# Fitting a helical minibinder to a mixed polar and nonpolar surface

The target is a dinitrogenase iron-molybdenum cofactor biosynthesis domain-containing protein from Anaerotignum. Its site mixes aliphatic and aromatic side chains with charged groups, many of them on loops. A binder must therefore bury nonpolar surface while leaving polar groups either paired or open to water.

Target sequence: MRLALLGGFLVRVAIPTRDGRIESVFSRAEEFTIYDVEIELVKSKVTAPLGGRELGSFLMEEAINVVICGKIRSGTRNIMRVKRVELLYGVTGNADDIMIRYLSGERLGNVDENAFWSNDGEGLE

Starting minibinder, 93 residues: SEEERLERIAEWQERIAEEEGAAFMERAREIVEKSDVSPELKKQVMAQAGQMGKLAALAAAREFEGKDDPEGMRRALQEAAEYILRVVREQLQ

Structure prediction before any mutation:
């Protein structure tokens, strides 16, 4: 019997971008590149405008599990926590390269973790 | 109430994810520690395994959100763990 989860371990990661690079200040973001990830592989990506939506509505409507961004204020970080969205912040560079590093298990920036089983690279620090 | 029901479901899900995650990481660590590869590759494989486990847990949390199906969630996480451990073994060959 096939379980849907085996073929659908999909996580959606959103990075605020401008021309493929991370937008350095979260509040300036006008659009996000959203990656559909199956455990160790990016399956697809799209760029979607925030479009005047409140952040919380965007996160819910786009089913975002993880946000990777640059500078971000504490109030906005609290929105991520309330919506149970994982947040990595203080990250710079090309969004596609950031995704490669993220999937490899490299520790990126600062992490506001939710209570799940992973410690990225765990005990090796 | 419906609110209390959802909170109880979330509590069970968090406990299951913690239990299955800890078991998975211990198994992964044992496999990696027994391998003959370089310490650098061991570190890389463990980091990737941890990341894959985190992504599986996030996907399971979304799939089972609001569902009172703790055994289904446990089975899904265990199947994900078996898949990831196969990937780990392949990386160490």

All structures and outcomes here come from computational predictions assessed at the interface, and none has been measured. Each variant is made from the baseline, the best design so far, and compared with it. Edited positions belong to the binder, and target residues are identified as such.

## 1. Positions 21 and 80

Changing G to F at position 21 and A to L at position 80 is predicted to be advantageous. On helix 3, L80 meets target F9 as alanine did, but offers more nonpolar surface. Position 21, on helix 1, has no consistent partner before or after. The binder also shifts, and its R62 trades a backbone hydrogen bond from target I64 to L10. Neither edit can be credited alone, and both enter the baseline.

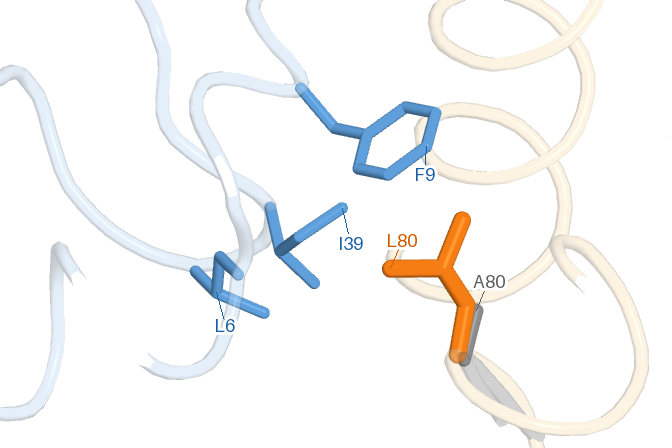
A to L at position 80, with the old side chain gray, the new one orange, and target L6, F9 and I39 blue. Here and below, any dashes link polar atoms that lie close in one sampled model; the discussion ignores those that don't recur across predictions.

## 2. Positions 47, 58 and 62

With A to M at position 47, L to Y at 58 and R to I at 62, predicted affinity falls sharply. In the baseline, these helix 2 residues touch target G105, V11, E86 and L10. The variant cannot be placed reliably, so the cause is uncertain, although isoleucine cannot supply arginine's side-chain hydrogen bonds.

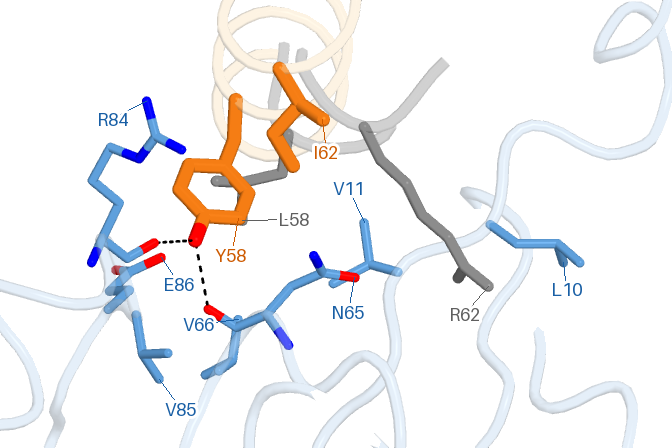
L to Y at position 58 and R to I at 62, near target L10, V11 and E86.

## 3. Positions 59 and 63

Changing A to L at position 59 and E to D at 63 is expected to hurt greatly. Both original helix 2 residues rest on target F9. L59 also reaches target V11, while D63 only grazes target L6. The binder moves and its L58 loses target V11, suggesting that the larger residue at 59 displaces its neighbor.

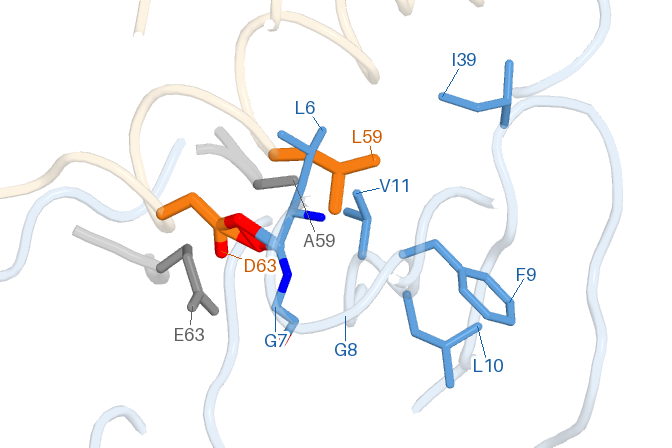
A to L at position 59 and E to D at 63, near target L6, F9 and V11.

## 4. Positions 47, 51 and 59

Together, A to L at position 47, Q to R at 51 and A to G at 59 are predicted to be severely damaging. R51 keeps the backbone hydrogen bond to target Y102 but loses glutamine's other bond to that residue. G59 scarcely reaches target F9, and position 47 moves from target G105 to G123. Any of these could contribute.

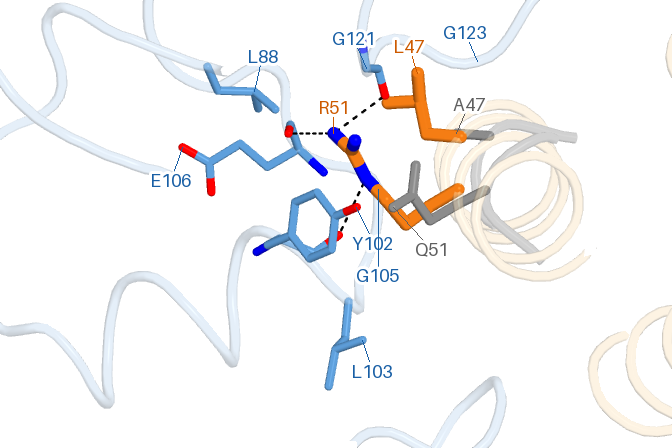
Q to R at position 51 and A to L at 47, near target Y102, G105 and G123.

## 5. Position 58

Changing L to I at position 58 is predicted to stabilize the complex. The side chain stays on target V11 and exchanges target E86 for N65. Elsewhere, binder A61 gains target F116 and binder Y83 gains target R2. Since leucine and isoleucine are isomers, the benefit probably comes from shape, with branching nearer the backbone fitting better. I58 joins the baseline.

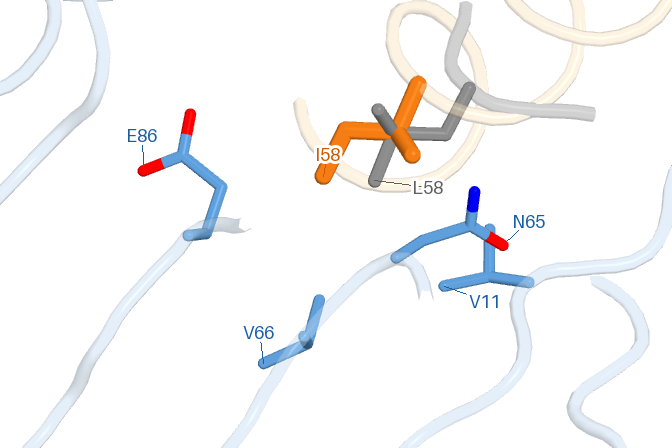
L to I at position 58, near target V11, N65, V66 and E86.

## 6. Positions 59, 79 and 80

Combining A to F at position 59, E to K at 79 and L to E at 80 is predicted to destabilize the complex severely. No dependable binding arrangement emerges. Binder A59 and L80 previously lay against target F9, while E79 only brushed target L5. Crowding at 59 and a charge on nonpolar surface at 80 are both plausible causes.

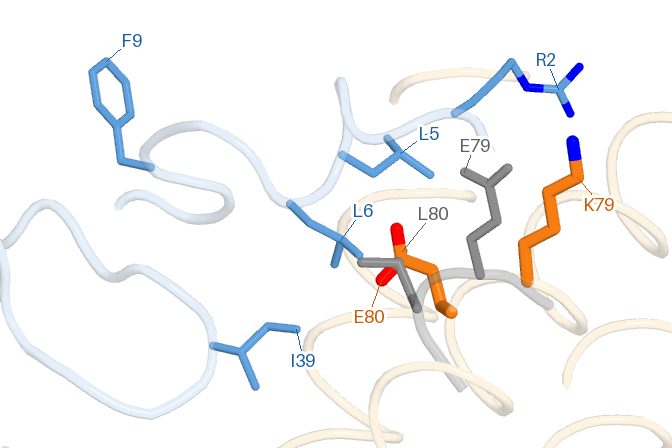
L to E at position 80 and E to K at 79, near target L5, F9 and I39.

## 7. Positions 59 and 64

Changing A to G at position 59 and F to M at 64 is expected to hurt. Without alanine's methyl group, packing against target F9 becomes marginal, and M64 loses phenylalanine's faint contact with the same ring. Binder A17 and A61 also leave target F116. Glycine may additionally loosen helix 2.

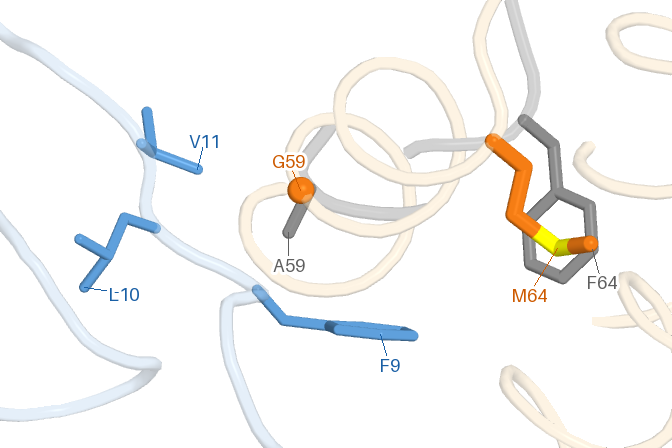
A to G at position 59 and F to M at 64, near target F9, L10 and V11.

## 8. Positions 14, 54 and 86

With E to V at position 14, K to N at 54 and R to I at 86, predicted affinity falls steeply. Binder K54 lay against target W117 and D120, whereas the shorter N54 only hydrogen-bonds to that tryptophan. V14 retains target F116, and I86 gives up only glancing contacts. Removing positive charge near target D120 may matter, but that effect is not isolated.

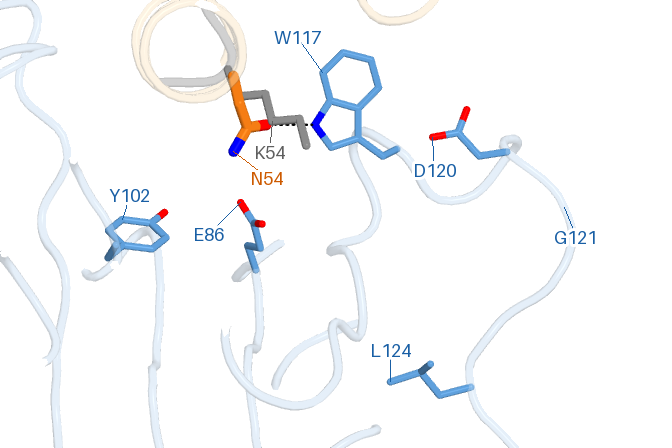
K to N at position 54, near target W117 and D120.

## 9. Positions 14, 55 and 80

The variant with E to F at position 14, L to E at 55 and L to Y at 80 is predicted to be highly damaging. Its placement is too uncertain to assign contacts. Binder L55 had rested on target V11 and Y102, where burying a carboxylate would probably be costly, though either new aromatic ring could also interfere.

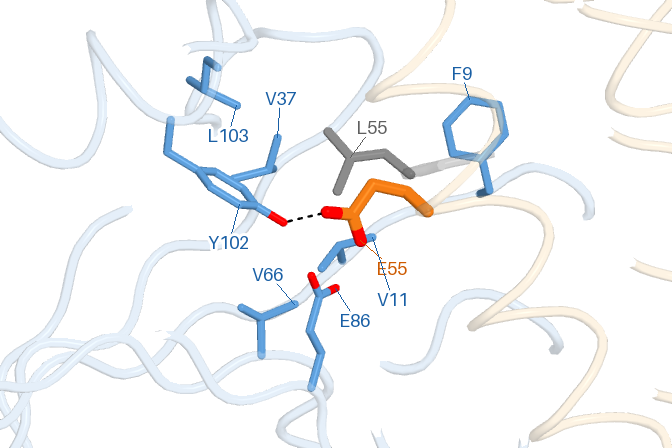
L to E at position 55, near target V11, V37 and Y102.

## 10. Positions 21 and 51

Changing F to L at position 21 and Q to L at 51 is expected to hurt badly. L21 still touches target W117, and L51 still covers target Y102, L103 and G105. Leucine, however, cannot make glutamine's hydrogen bonds to target Y102. Their loss is a likely contributor, and a new salt bridge from binder K54 to target E86 does not rescue the variant.

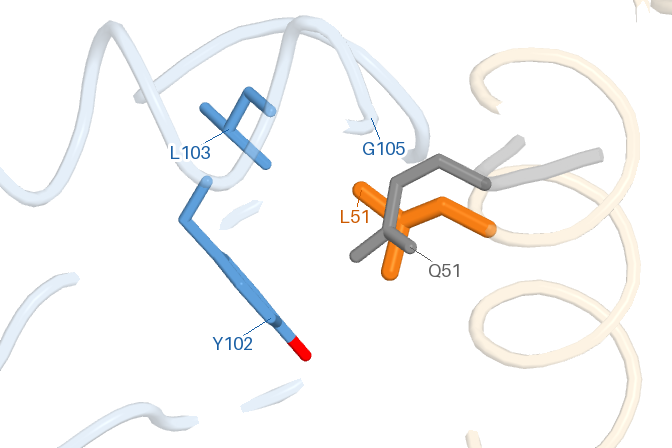
Q to L at position 51, near target Y102, L103 and G105.

## 11. Positions 55, 61 and 87

With L to I at position 55, A to R at 61 and V to I at 87, predicted affinity rises. I55 keeps target V11 and Y102 and adds V37 and I39. Position 61 exchanges packing on target F116 for a salt bridge with target E86, and I87 reaches target E40 where valine had no regular partner. Together these gains apparently outweigh a hydrogen bond lost between binder Q51 and target Y102. All three edits enter the baseline.

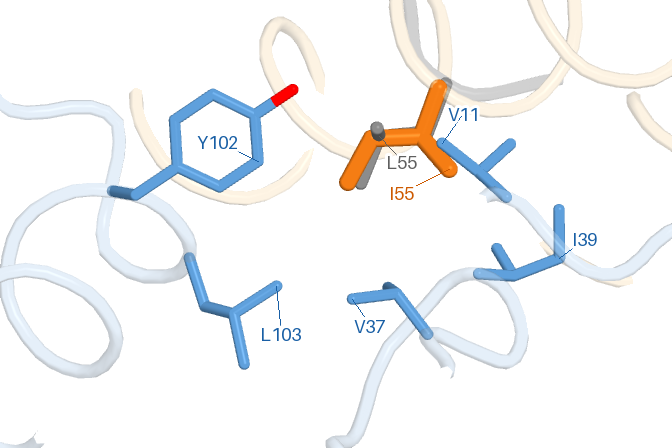
L to I at position 55, near target V11, V37, I39 and Y102.

## 12. Position 80

Changing L to H at position 80 is predicted to be damaging. Histidine keeps target F9 but loses I39, and binder E63 and F64 also come away from target F9. A flat, polar ring seems to fill this nonpolar patch less well than leucine.

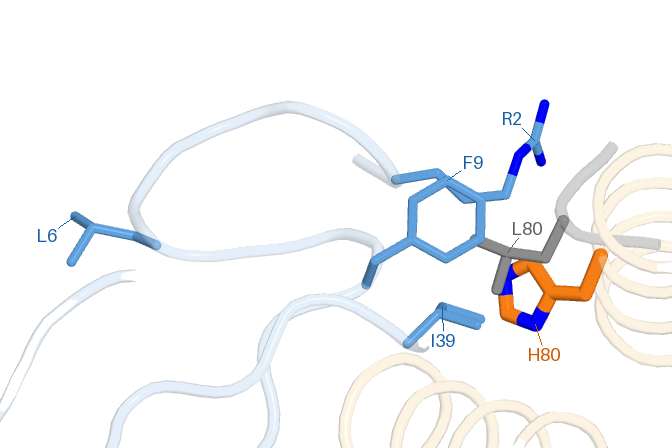
L to H at position 80, near target L6, F9 and I39.

## 13. Positions 7 and 60

Pairing E to L at position 7 with A to P at 60 is predicted to destabilize the complex. Position 7 has no lasting target contact in either form. P60 engages target F9 more than alanine did, but binder Q51 and R62 lose their hydrogen bonds to the target backbone. Proline lacks an amide hydrogen and may distort helix 2.

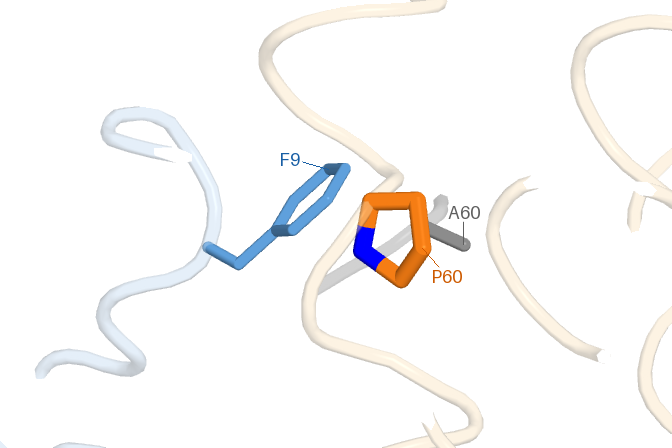
A to P at position 60, near target F9.

## 14. Position 18

Changing E to I at position 18 is predicted to be tolerated, with essentially no net change. This helix 1 position loses its contact with target W117, while binder R62 and Y83 gain hydrogen bonds to target N65 and R2, respectively. Gains and losses may cancel. The baseline keeps E18.

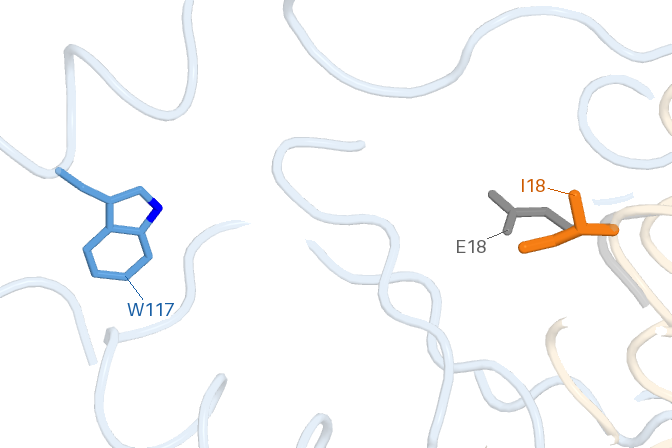
E to I at position 18, near target W117.

## 15. Positions 18 and 56

Changing E to M at position 18 and A to P at 56 is expected to hurt. Local contacts persist, with M18 on target W117 and P56 just brushing target I39. However, the binder shifts and its I55 loses target V37 and Y102, again consistent with proline disturbing helix 2.

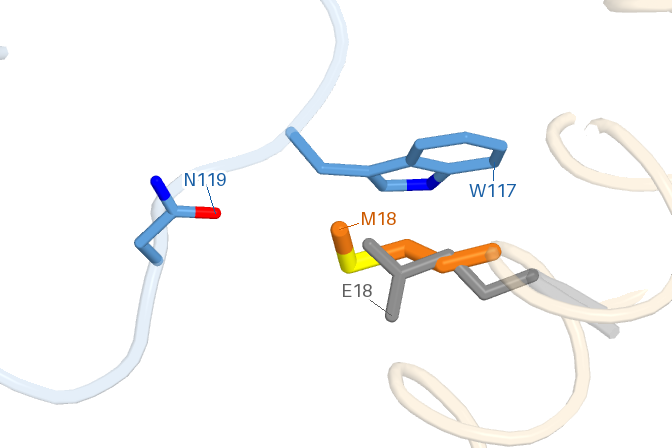
E to M at position 18, near target W117 and N119.

## 16. Positions 61, 79 and 80

With R to K at position 61, E to K at 79 and L to W at 80, predicted affinity falls sharply. K61 retains the charge but loses the salt bridge to target E86, and K79 leaves target L5. W80 adds target L6 to leucine's partners, yet binder I55 loses target V37. The bulky ring may gain local contact at the expense of overall fit.

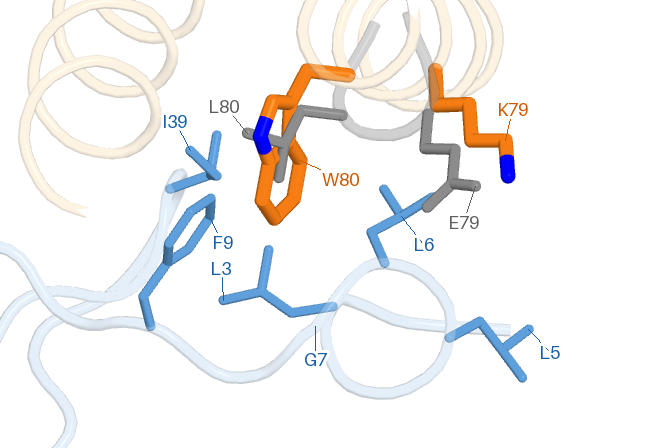
L to W at position 80 and E to K at 79, near target L5, L6, F9 and I39.

## 17. Positions 56, 59 and 60

Changing A to I at position 56, A to F at 59 and A to M at 60 is predicted to be severely damaging. Position 59 moves from target F9 to L10, and the other two lose their light contacts. The binder shifts, separating its E18 and F21 from target W117. This stretch of helix probably has little room for such bulk.

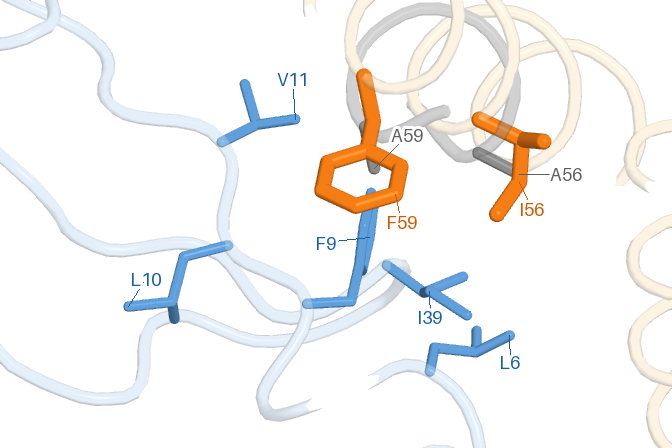
A to F at position 59 and A to I at 56, near target F9, L10 and I39.

## 18. Position 59

On its own, A to V at position 59 is predicted to destabilize the complex. Valine still meets target F9, but the binder moves: its E18 and F21 lose target W117, and its I55 loses target V37. Even a modest enlargement here appears to change how the helices sit.

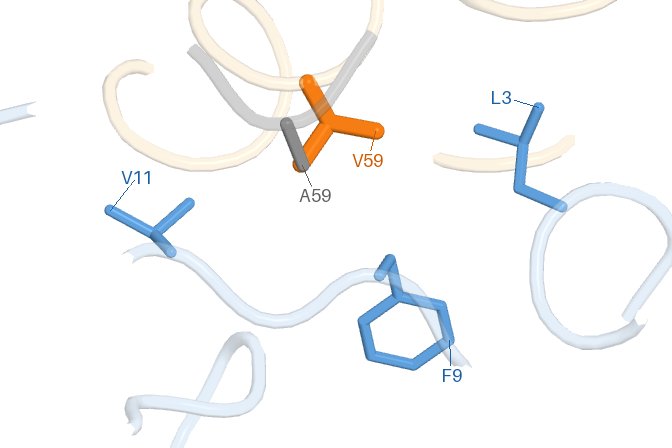
A to V at position 59, near target L3, F9 and V11.

## 19. Positions 18 and 59

Combining E to Q at position 18 with A to V at 59 is expected to hurt. V59 keeps target F9, but the binder again shifts, and positions 18 and 21 lose target W117. A new salt bridge from binder E65 to target R84 does not compensate. The resemblance to the preceding variant points to valine as the main cause.

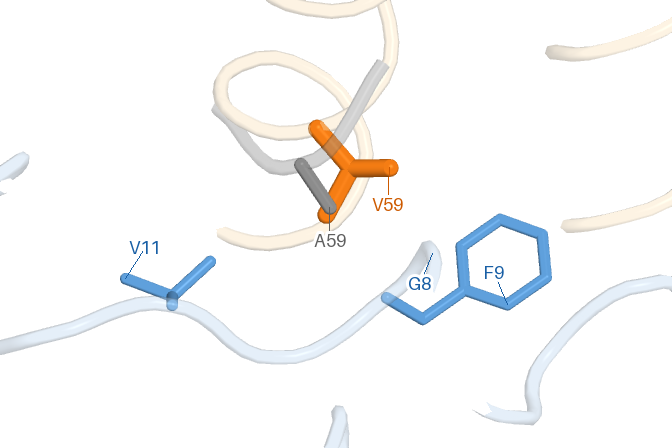
A to V at position 59, near target G8, F9 and V11.

## What this target wants from a binder

The best design is variant 11, whose interface is confidently predicted and is expected to be far more favorable than the starting one. It carries G to F at position 21, L to I at 55 and 58, A to R at 61, A to L at 80 and V to I at 87.

Final sequence: SEEERLERIAEWQERIAEEEFAAFMERAREIVEKSDVSPELKKQVMAQAGQMGKIAAIAARREFEGKDDPEGMRRALQELAEYILRIVREQLQ

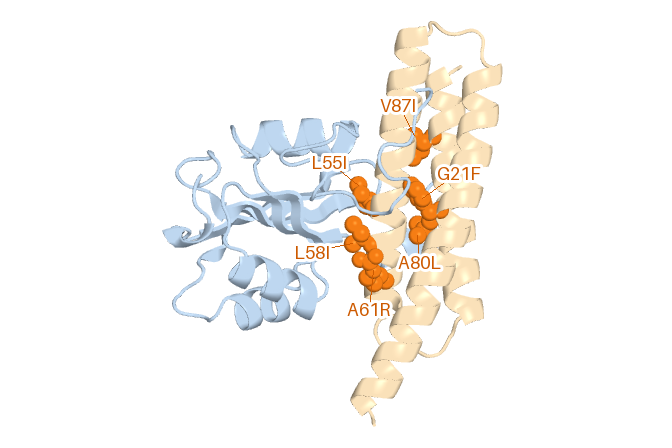
The final complex, with the target pale blue, the binder pale orange, and side chains that differ from the start as orange spheres.

The predictions favor an interface centered on helix 2. Isoleucines at 55 and 58 cover the nonpolar surface around target V11, although only the benefit at 58 is isolated. Position 59 favors alanine against target F9, since every variant with a smaller or larger residue there fares worse. Polar residues border this core: binder Q51 and R62 hydrogen-bond to the backbones of target Y102 and L10, while binder K54 and R61 pair with target D120 and E86. The support for these polar choices comes from combined edits.

On helix 3, the predictions favor leucine at 80 against target F9 and I39, with binder Y83 and I87 meeting target E40. Helix 1, including F21, rests on target W117 and tolerates isoleucine at 18. The predictions argue against proline in helix 2, added bulk around 59, charge at 55, polar or large aromatic residues at 80, and the removal of polar partners along the rim.